Mutating a nanobody against Bacteroides serine O-acetyltransferase

The surface this nanobody covers on Bacteroides serine O-acetyltransferase is a patch of short, largely hydrophobic strands, bordered by loops that offer backbone groups, asparagines and charged side chains. All structures and outcomes here are computed predictions rather than experimental measurements.

The target, possibly one domain of the enzyme: MCSYRGGGVNIHHGWGTIVLAERIGENFSVYQNVTVGYGKDGKPSIGNHVSIYSGAVVFGGITIGDHVRIAANTVVRTDIPPHSLVYGNPAVIVH

The starting nanobody: QVQLQESGGGLVQAGGSLRLSCKASGIDISDYLMTWYRQAPGKERELVALIFFFGFTRTVDSVKGRFTISRDNVQNTVYLEMNNLKPEDTAVYYCNAVDYDTNGSYWGQGTQVTVSS

The predicted pose of the binder on its target:
């Protein structure tokens, strides 16, 4: 399984998590059963201080801004502005 | 109109098997991220398994080795094969389709799975 690791990245492969991202900023936190991966337009770019909670799915050539928190079991298919909380499916962005 | 129709739920004894189906209409499932979720009473809806457009599948740790997601693009149907069922698998199981090109998301009505001890 190919994954990217940057400074301050905590990736838990043994917990069913896969992260295939274009880039990952510093202080990235990711929990179990998370999928970050390809859409037809590429793979996500993840900013600094992003947390992705259990069971979330993030995919496609989208940009996740700095200081974003993605709640458990959330599905993210759109760009997310910095300093957002994102939850649900379809995703609801609290900015 | 997009419709997802789940079927195949029911009552089964622990150790048993069920196959859930999700028949789609109004979309081509090959253009969607297809996912099974489940919701037990008093709990939040949680991911169970997913299949990407290119055929890559994932299952969550709690069902790994017991559940398998698959699809038939000709029949426009997604399946969840559930083996060695346990009482804690008791839930309403939901099919979900998320568009790869927009943030469109569609849900079925759910099918009840009850595993007796």
């Amino acid at each position: 399984m190919c994954s990217y690791r940057g400074g301050g990245v905590n990736i838990h492969h043994g917990w069913g998590t896969i992260v295939l991202a274009e880039r990952i900023g510093e202080n990235f936190s990711v929990y179990q059963n998370v999928t970050v991966g390809y859409g037809k337009d590429g793979k996500p770019s993840i900013g600094n201080h992003v947390s992705i909670y259990s069971g979330a799915v993030v995919f496609g050539g989208i940009t996740i801004g700095d200081h974003v928190r993605i709640a458990a079991n959330t599905v993210v298919r759109t760009d997310i502005p910095p300093h957002s909380l994102v939850y649900g499916n379809p995703a609801v962005i609290v900015h | 109109q997009v419709q997802l129709q789940e079927s195949g739920g029911g009552l089964v004894q622990a150790g048993g098997s069920l196959r859930l189906s999700c028949k789609a209409s109004g979309i081509d499932i090959s253009d969607y991220l297809m996912t099974w979720y489940r919701q037990a009473p008093g709990k939040e809806r949680e991911l169970v398994a997913l299949i990407f457009f290119f055929g890559f599948t994932r299952t969550v740790d709690s069902v790994k080795g017991r559940f398998t997601i698959s699809r038939d693009n000709v029949q426009n149907t997604v399946y969840l094969e559930m083996n060695n069922l346990k009482p804690e698998d008791t839930a309403v199981y939901y099919c979900n389709a998320v568009d790869y090109d927009t943030n469109g998301s569609y849900w079925g009505q759910g099918t009840q799975v009850t595993v007796s001890s």

Numbering runs sequentially along each chain, without an antibody scheme. At the start, binder L33, L50, F52 and V98 cover the strand residues T35, V57, F59 and V75. CDR3 reaches the target loops around K40, R77 and N89, while the binder framework meets target W15, N33, G55 and N73.

Trial 1 combines N96T and N103L, and predicted affinity falls sharply. In the starting CDR3, N96 hydrogen bonds to target N89 and N103 rests against target T78. The variant has no reliable bound model. A shorter threonine might miss the hydrogen bond, but neither mutation can be blamed individually.

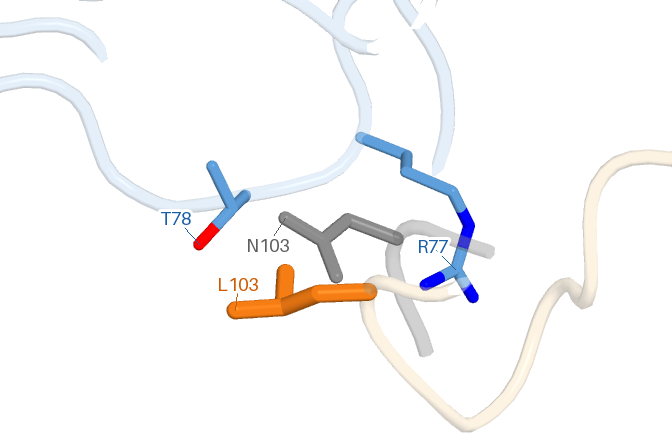
N103L beside target R77 and T78, with the old side chain gray, the new one orange and target residues blue. Throughout, dashed lines are the polar contacts of just the one model drawn; the text follows the consensus of the predictions, so the two can differ.

Trial 2, Y100D in CDR3, is predicted to be neutral. Aspartate keeps the tyrosine's contacts with target G39, K40 and F59 and its backbone hydrogen bond to R77. It adds a salt bridge to R77 and a hydrogen bond to the K40 backbone, and binder F53 reaches target F59. These gains may only offset the lost aromatic surface, and the start remains the running best.

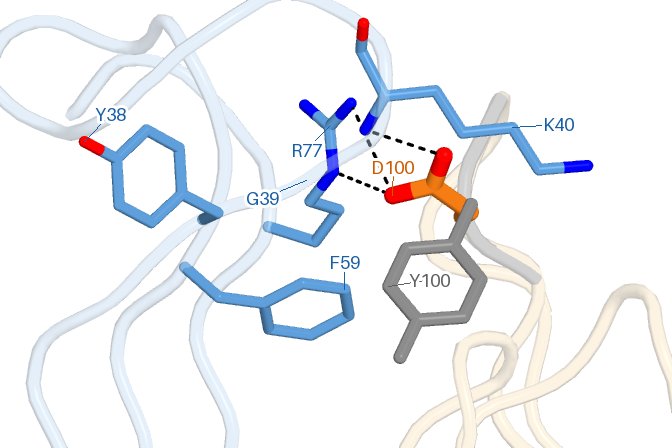
Y100D with target Y38, G39, K40, F59 and R77.

Trial 3, S105K, is predicted to be strongly deleterious. This CDR3 serine hydrogen bonds to target N89 and sits against P90. The variant cannot be placed with confidence, perhaps because a long, charged lysine does not fit where a small hydroxyl does.

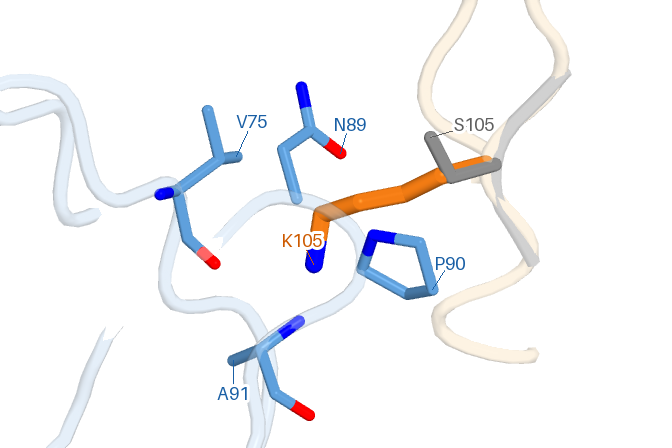
S105K laid onto the earlier design's pose, near target V75, N89, P90 and A91.

Trial 4 makes D101N and leaves predicted affinity about level. The CDR3 aspartate only grazes target R77, and asparagine finds no lasting contact, so this charge seems to contribute little. The mutation is not kept.

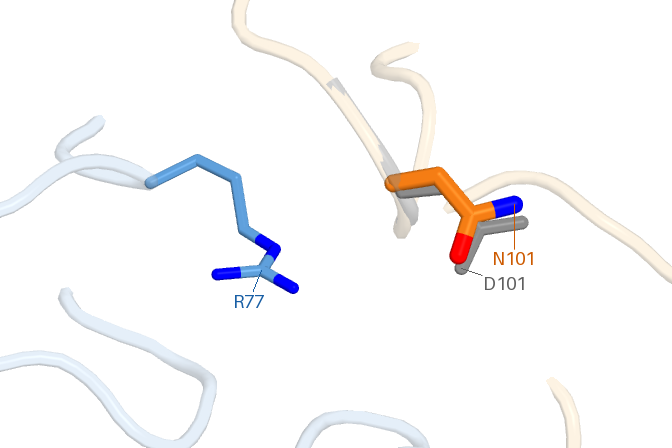
D101N next to target R77.

Trial 5, F52I, scores far below the running best. In CDR2, the phenylalanine lies against target T35 and F59. Isoleucine is also hydrophobic but yields no dependable pose, suggesting that a branched side chain cannot replace the broad, flat ring.

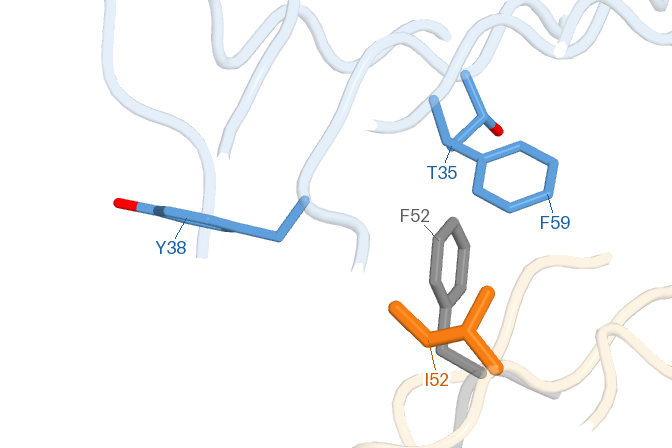
F52I with target T35, Y38 and F59.

Trial 6, R58N in CDR2, is predicted to strengthen binding. Asparagine makes the same contacts as arginine, hydrogen bonding to target T35 and the G16 backbone while touching I18, and binder L50 now also meets T35. A shorter, neutral side chain may do this job with less flexibility to lose and no charge to bury. R58N is carried forward.

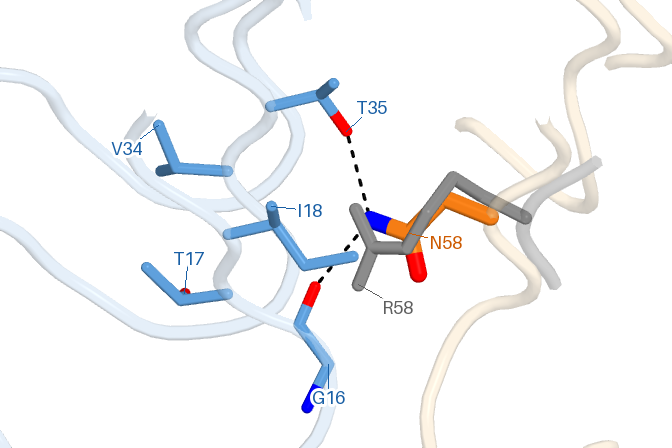
R58N among target G16, T17, I18, V34 and T35.

Trial 7 repeats Y100D, now alongside N58, and predicted affinity rises. Aspartate again forms a salt bridge with target R77 and a hydrogen bond to the K40 backbone, and binder F53 again reaches target F59. These gains apparently outweigh the nearby like charge of target D41, the tyrosine's lost contacts with G39 and F59, and binder N103 leaving target T78. The contacts do not explain why the outcome differs from trial 2. The running best now carries R58N and Y100D.

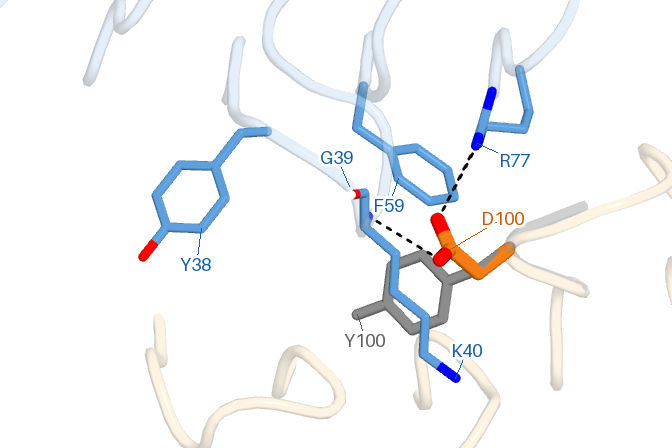
Y100D against target Y38, G39, K40, F59 and R77.

Trial 8 introduces L50Q, and predicted affinity is much lower. The CDR2 leucine covers target T35 and V57, whereas the glutamine variant has no trustworthy pose. Burying a polar amide against valine is a likely cost.

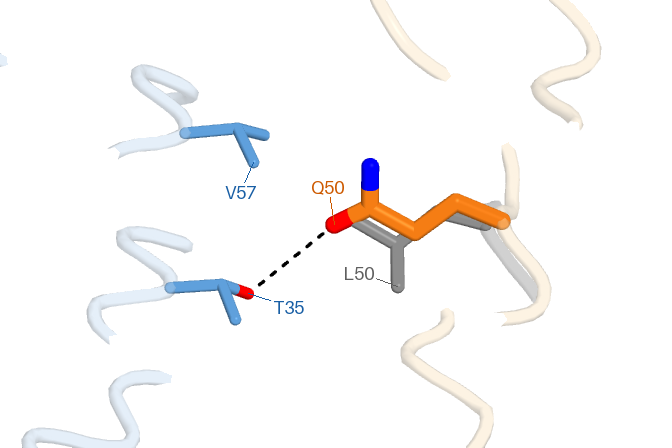
L50Q with target T35 and V57.

Trial 9, G104A in CDR3, scores about the same as the running best. Neither residue holds a contact with the target, which probably explains the tolerance. Binder D100 picks up target G39 without evident benefit, and the glycine stays.

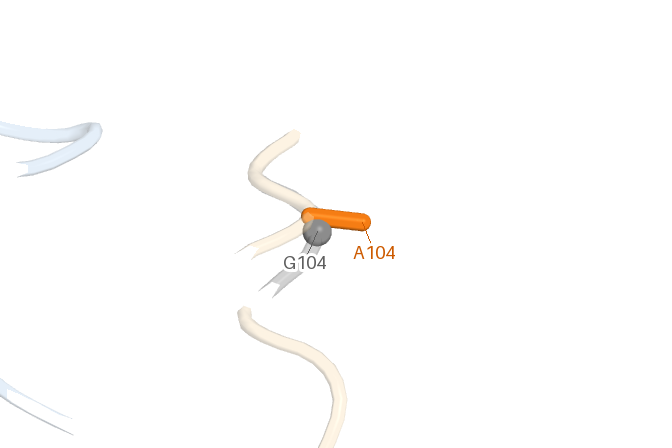
G104A, with no target residue close enough to draw.

Trial 10 pairs L33M with L50F and is predicted to weaken binding greatly. Beforehand, L33 in CDR1 touches target F59, and binder L50 touches target T35 and V57. Both replacements are hydrophobic, yet no reliable complex emerges. Shape may be the problem, though this pair cannot show at which position.

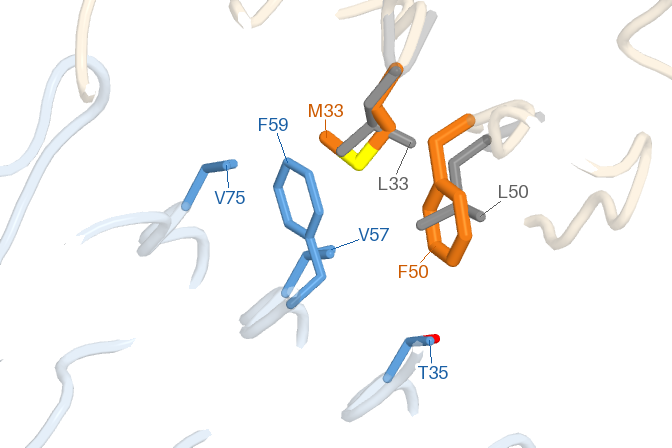
L33M and L50F with target T35, V57, F59 and V75.

Trial 11 takes L50F alone, and predicted affinity again falls steeply. With no convincing pose here either, L50F is enough to do the damage, and the effect of L33M remains unknown. Taken with L50Q, this suggests that the space over target T35 and V57 needs both leucine's hydrophobicity and its size.

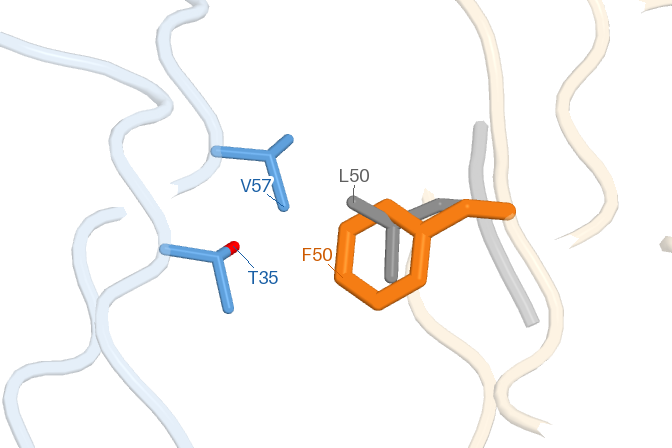
L50F beside target T35 and V57.

Trial 12, F52Y with V98T, scores far below the running best. Tyrosine keeps target T35 and F59 and adds G37 and Y38, while the CDR3 threonine keeps target F59 and V75. A backbone hydrogen bond from binder R45 to target N73 disappears, but the contacts hardly explain so large a drop. Each mutation adds a hydroxyl near hydrophobic surface, and either could be costly to bury.

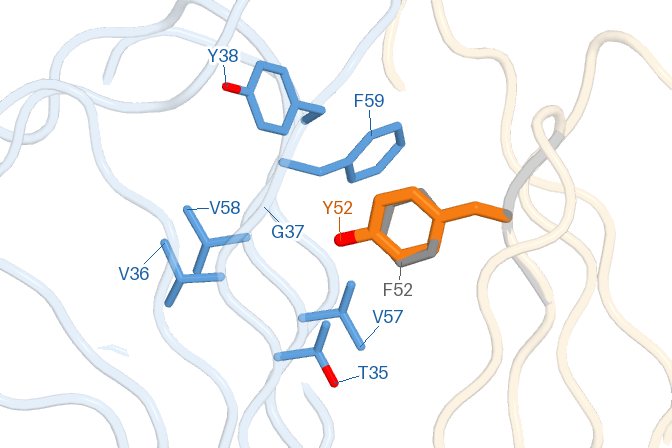
F52Y with target residues including T35, G37, Y38 and F59.

Trial 13 makes N58V and D100G, a pair predicted to be strongly deleterious. Valine cannot form the asparagine's hydrogen bonds to target G16 and T35, and only brushes I18 and T35. Glycine keeps the backbone hydrogen bond to target R77 but loses the salt bridge and the bond to K40. Binder N103 regains target T78. Lost polar contacts are the likely cause, although the two sites cannot be separated.

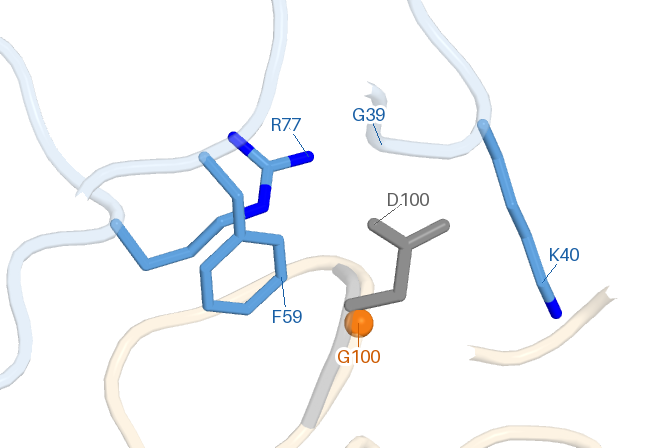
D100G with target G39, K40, F59 and R77.

Trial 14, F54N in CDR2, is predicted to be neutral. The ring's contacts with target Y38 and K40 vanish, as do those of binder R45 with target N73 and binder F53 with target F59. The contacts do not show why this costs so little. F54 is retained.

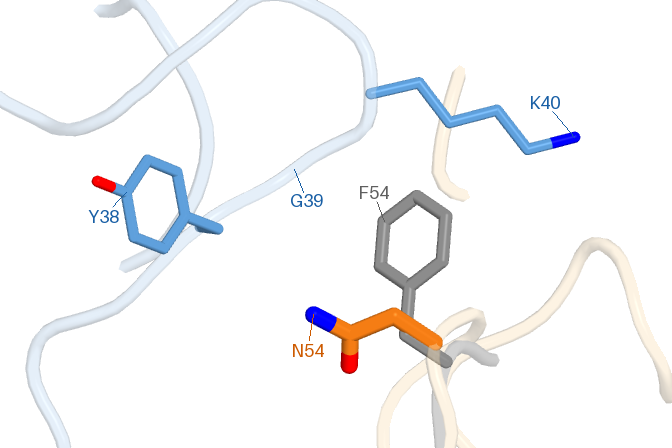
F54N near target Y38, G39 and K40.

Trial 15 combines L33T and F53W, and predicted affinity is far lower. Both original residues touch target F59, and F53 in CDR2 also lies along target G39 and K40. The variant's placement is uncertain. Threonine may cover F59 poorly, or tryptophan may crowd the loop, but neither is tested alone.

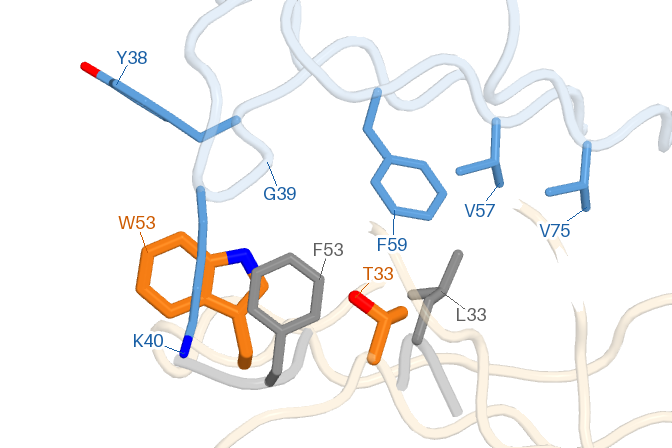
F53W and L33T with target Y38, G39, K40, V57, F59 and V75.

Trial 16, F56T, is predicted to weaken binding. This CDR2 phenylalanine leans on target I18, while threonine makes no stable contact, so lost hydrophobic cover is a plausible reason.

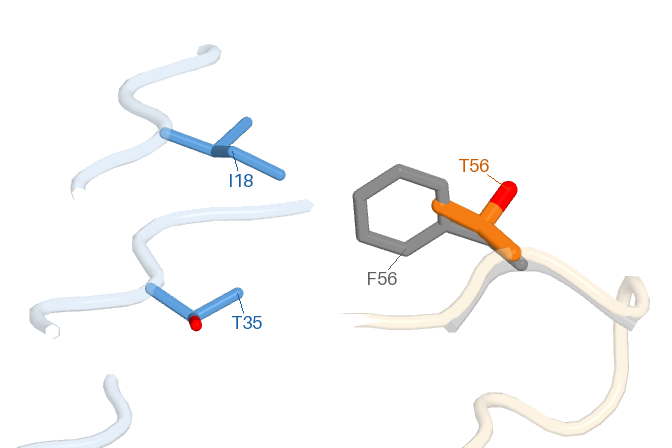
F56T beside target I18 and T35.

Trial 17 brings in F53P and D99P, which together are predicted to be beneficial. P53 gives up the ring's contacts with target G39, K40 and F59, and P99 in CDR3 skims target F59 and R77 as the aspartate does. Elsewhere, binder L33 gains target V57, binder F54 and D100 gain target G39, and binder D31 loses its salt bridge to target K40. The prolines may stiffen their loops in a favorable shape, but neither earns the credit alone. Both are kept.

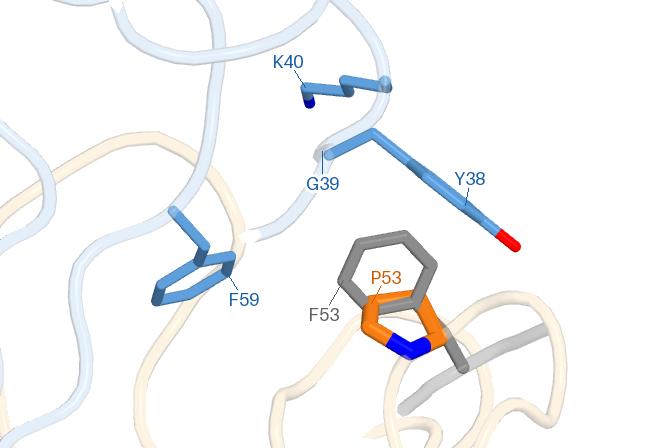
F53P with target Y38, G39, K40 and F59.

The overall best carries R58N, Y100D, F53P and D99P. Its predicted affinity is far higher than that of the start, and its interface is modelled with confidence.

Its sequence: QVQLQESGGGLVQAGGSLRLSCKASGIDISDYLMTWYRQAPGKERELVALIFPFGFTNTVDSVKGRFTISRDNVQNTVYLEMNNLKPEDTAVYYCNAVPDDTNGSYWGQGTQVTVSS

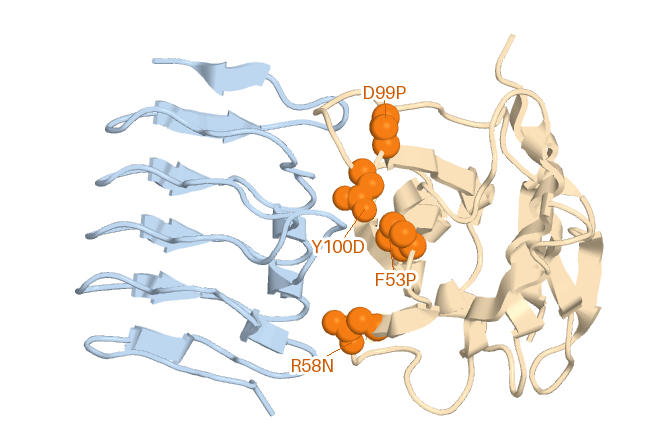
The final complex, with the target pale blue, the binder pale orange and side chains that differ from the start as orange spheres.

For this target, the predictions favor a closely fitted hydrophobic center, with binder L33, L50, F52 and V98 over target V57, F59 and V75. The clearest evidence is for leucine at 50 and phenylalanine at 52, plus the nearby F56 over target I18. Binder positions 33 and 98 change only in paired trials, so their preferences are less certain.

Around that center, the models favor short polar side chains: asparagine at binder position 58 for target G16 and T35, aspartate at 100 (once N58 is present) for target K40 and R77, and serine at 105, perhaps with asparagine at 96, for target N89. Prolines at binder positions 53 and 99 are favored as a pair, while 54, 101 and 104 tolerate the mutations tried. The predictions argue against polar or bulky replacements at 50, removing the ring at 52 or 56, lysine at 105, adding hydroxyls at 52 and 98 together, and stripping the polar groups from both 58 and 100.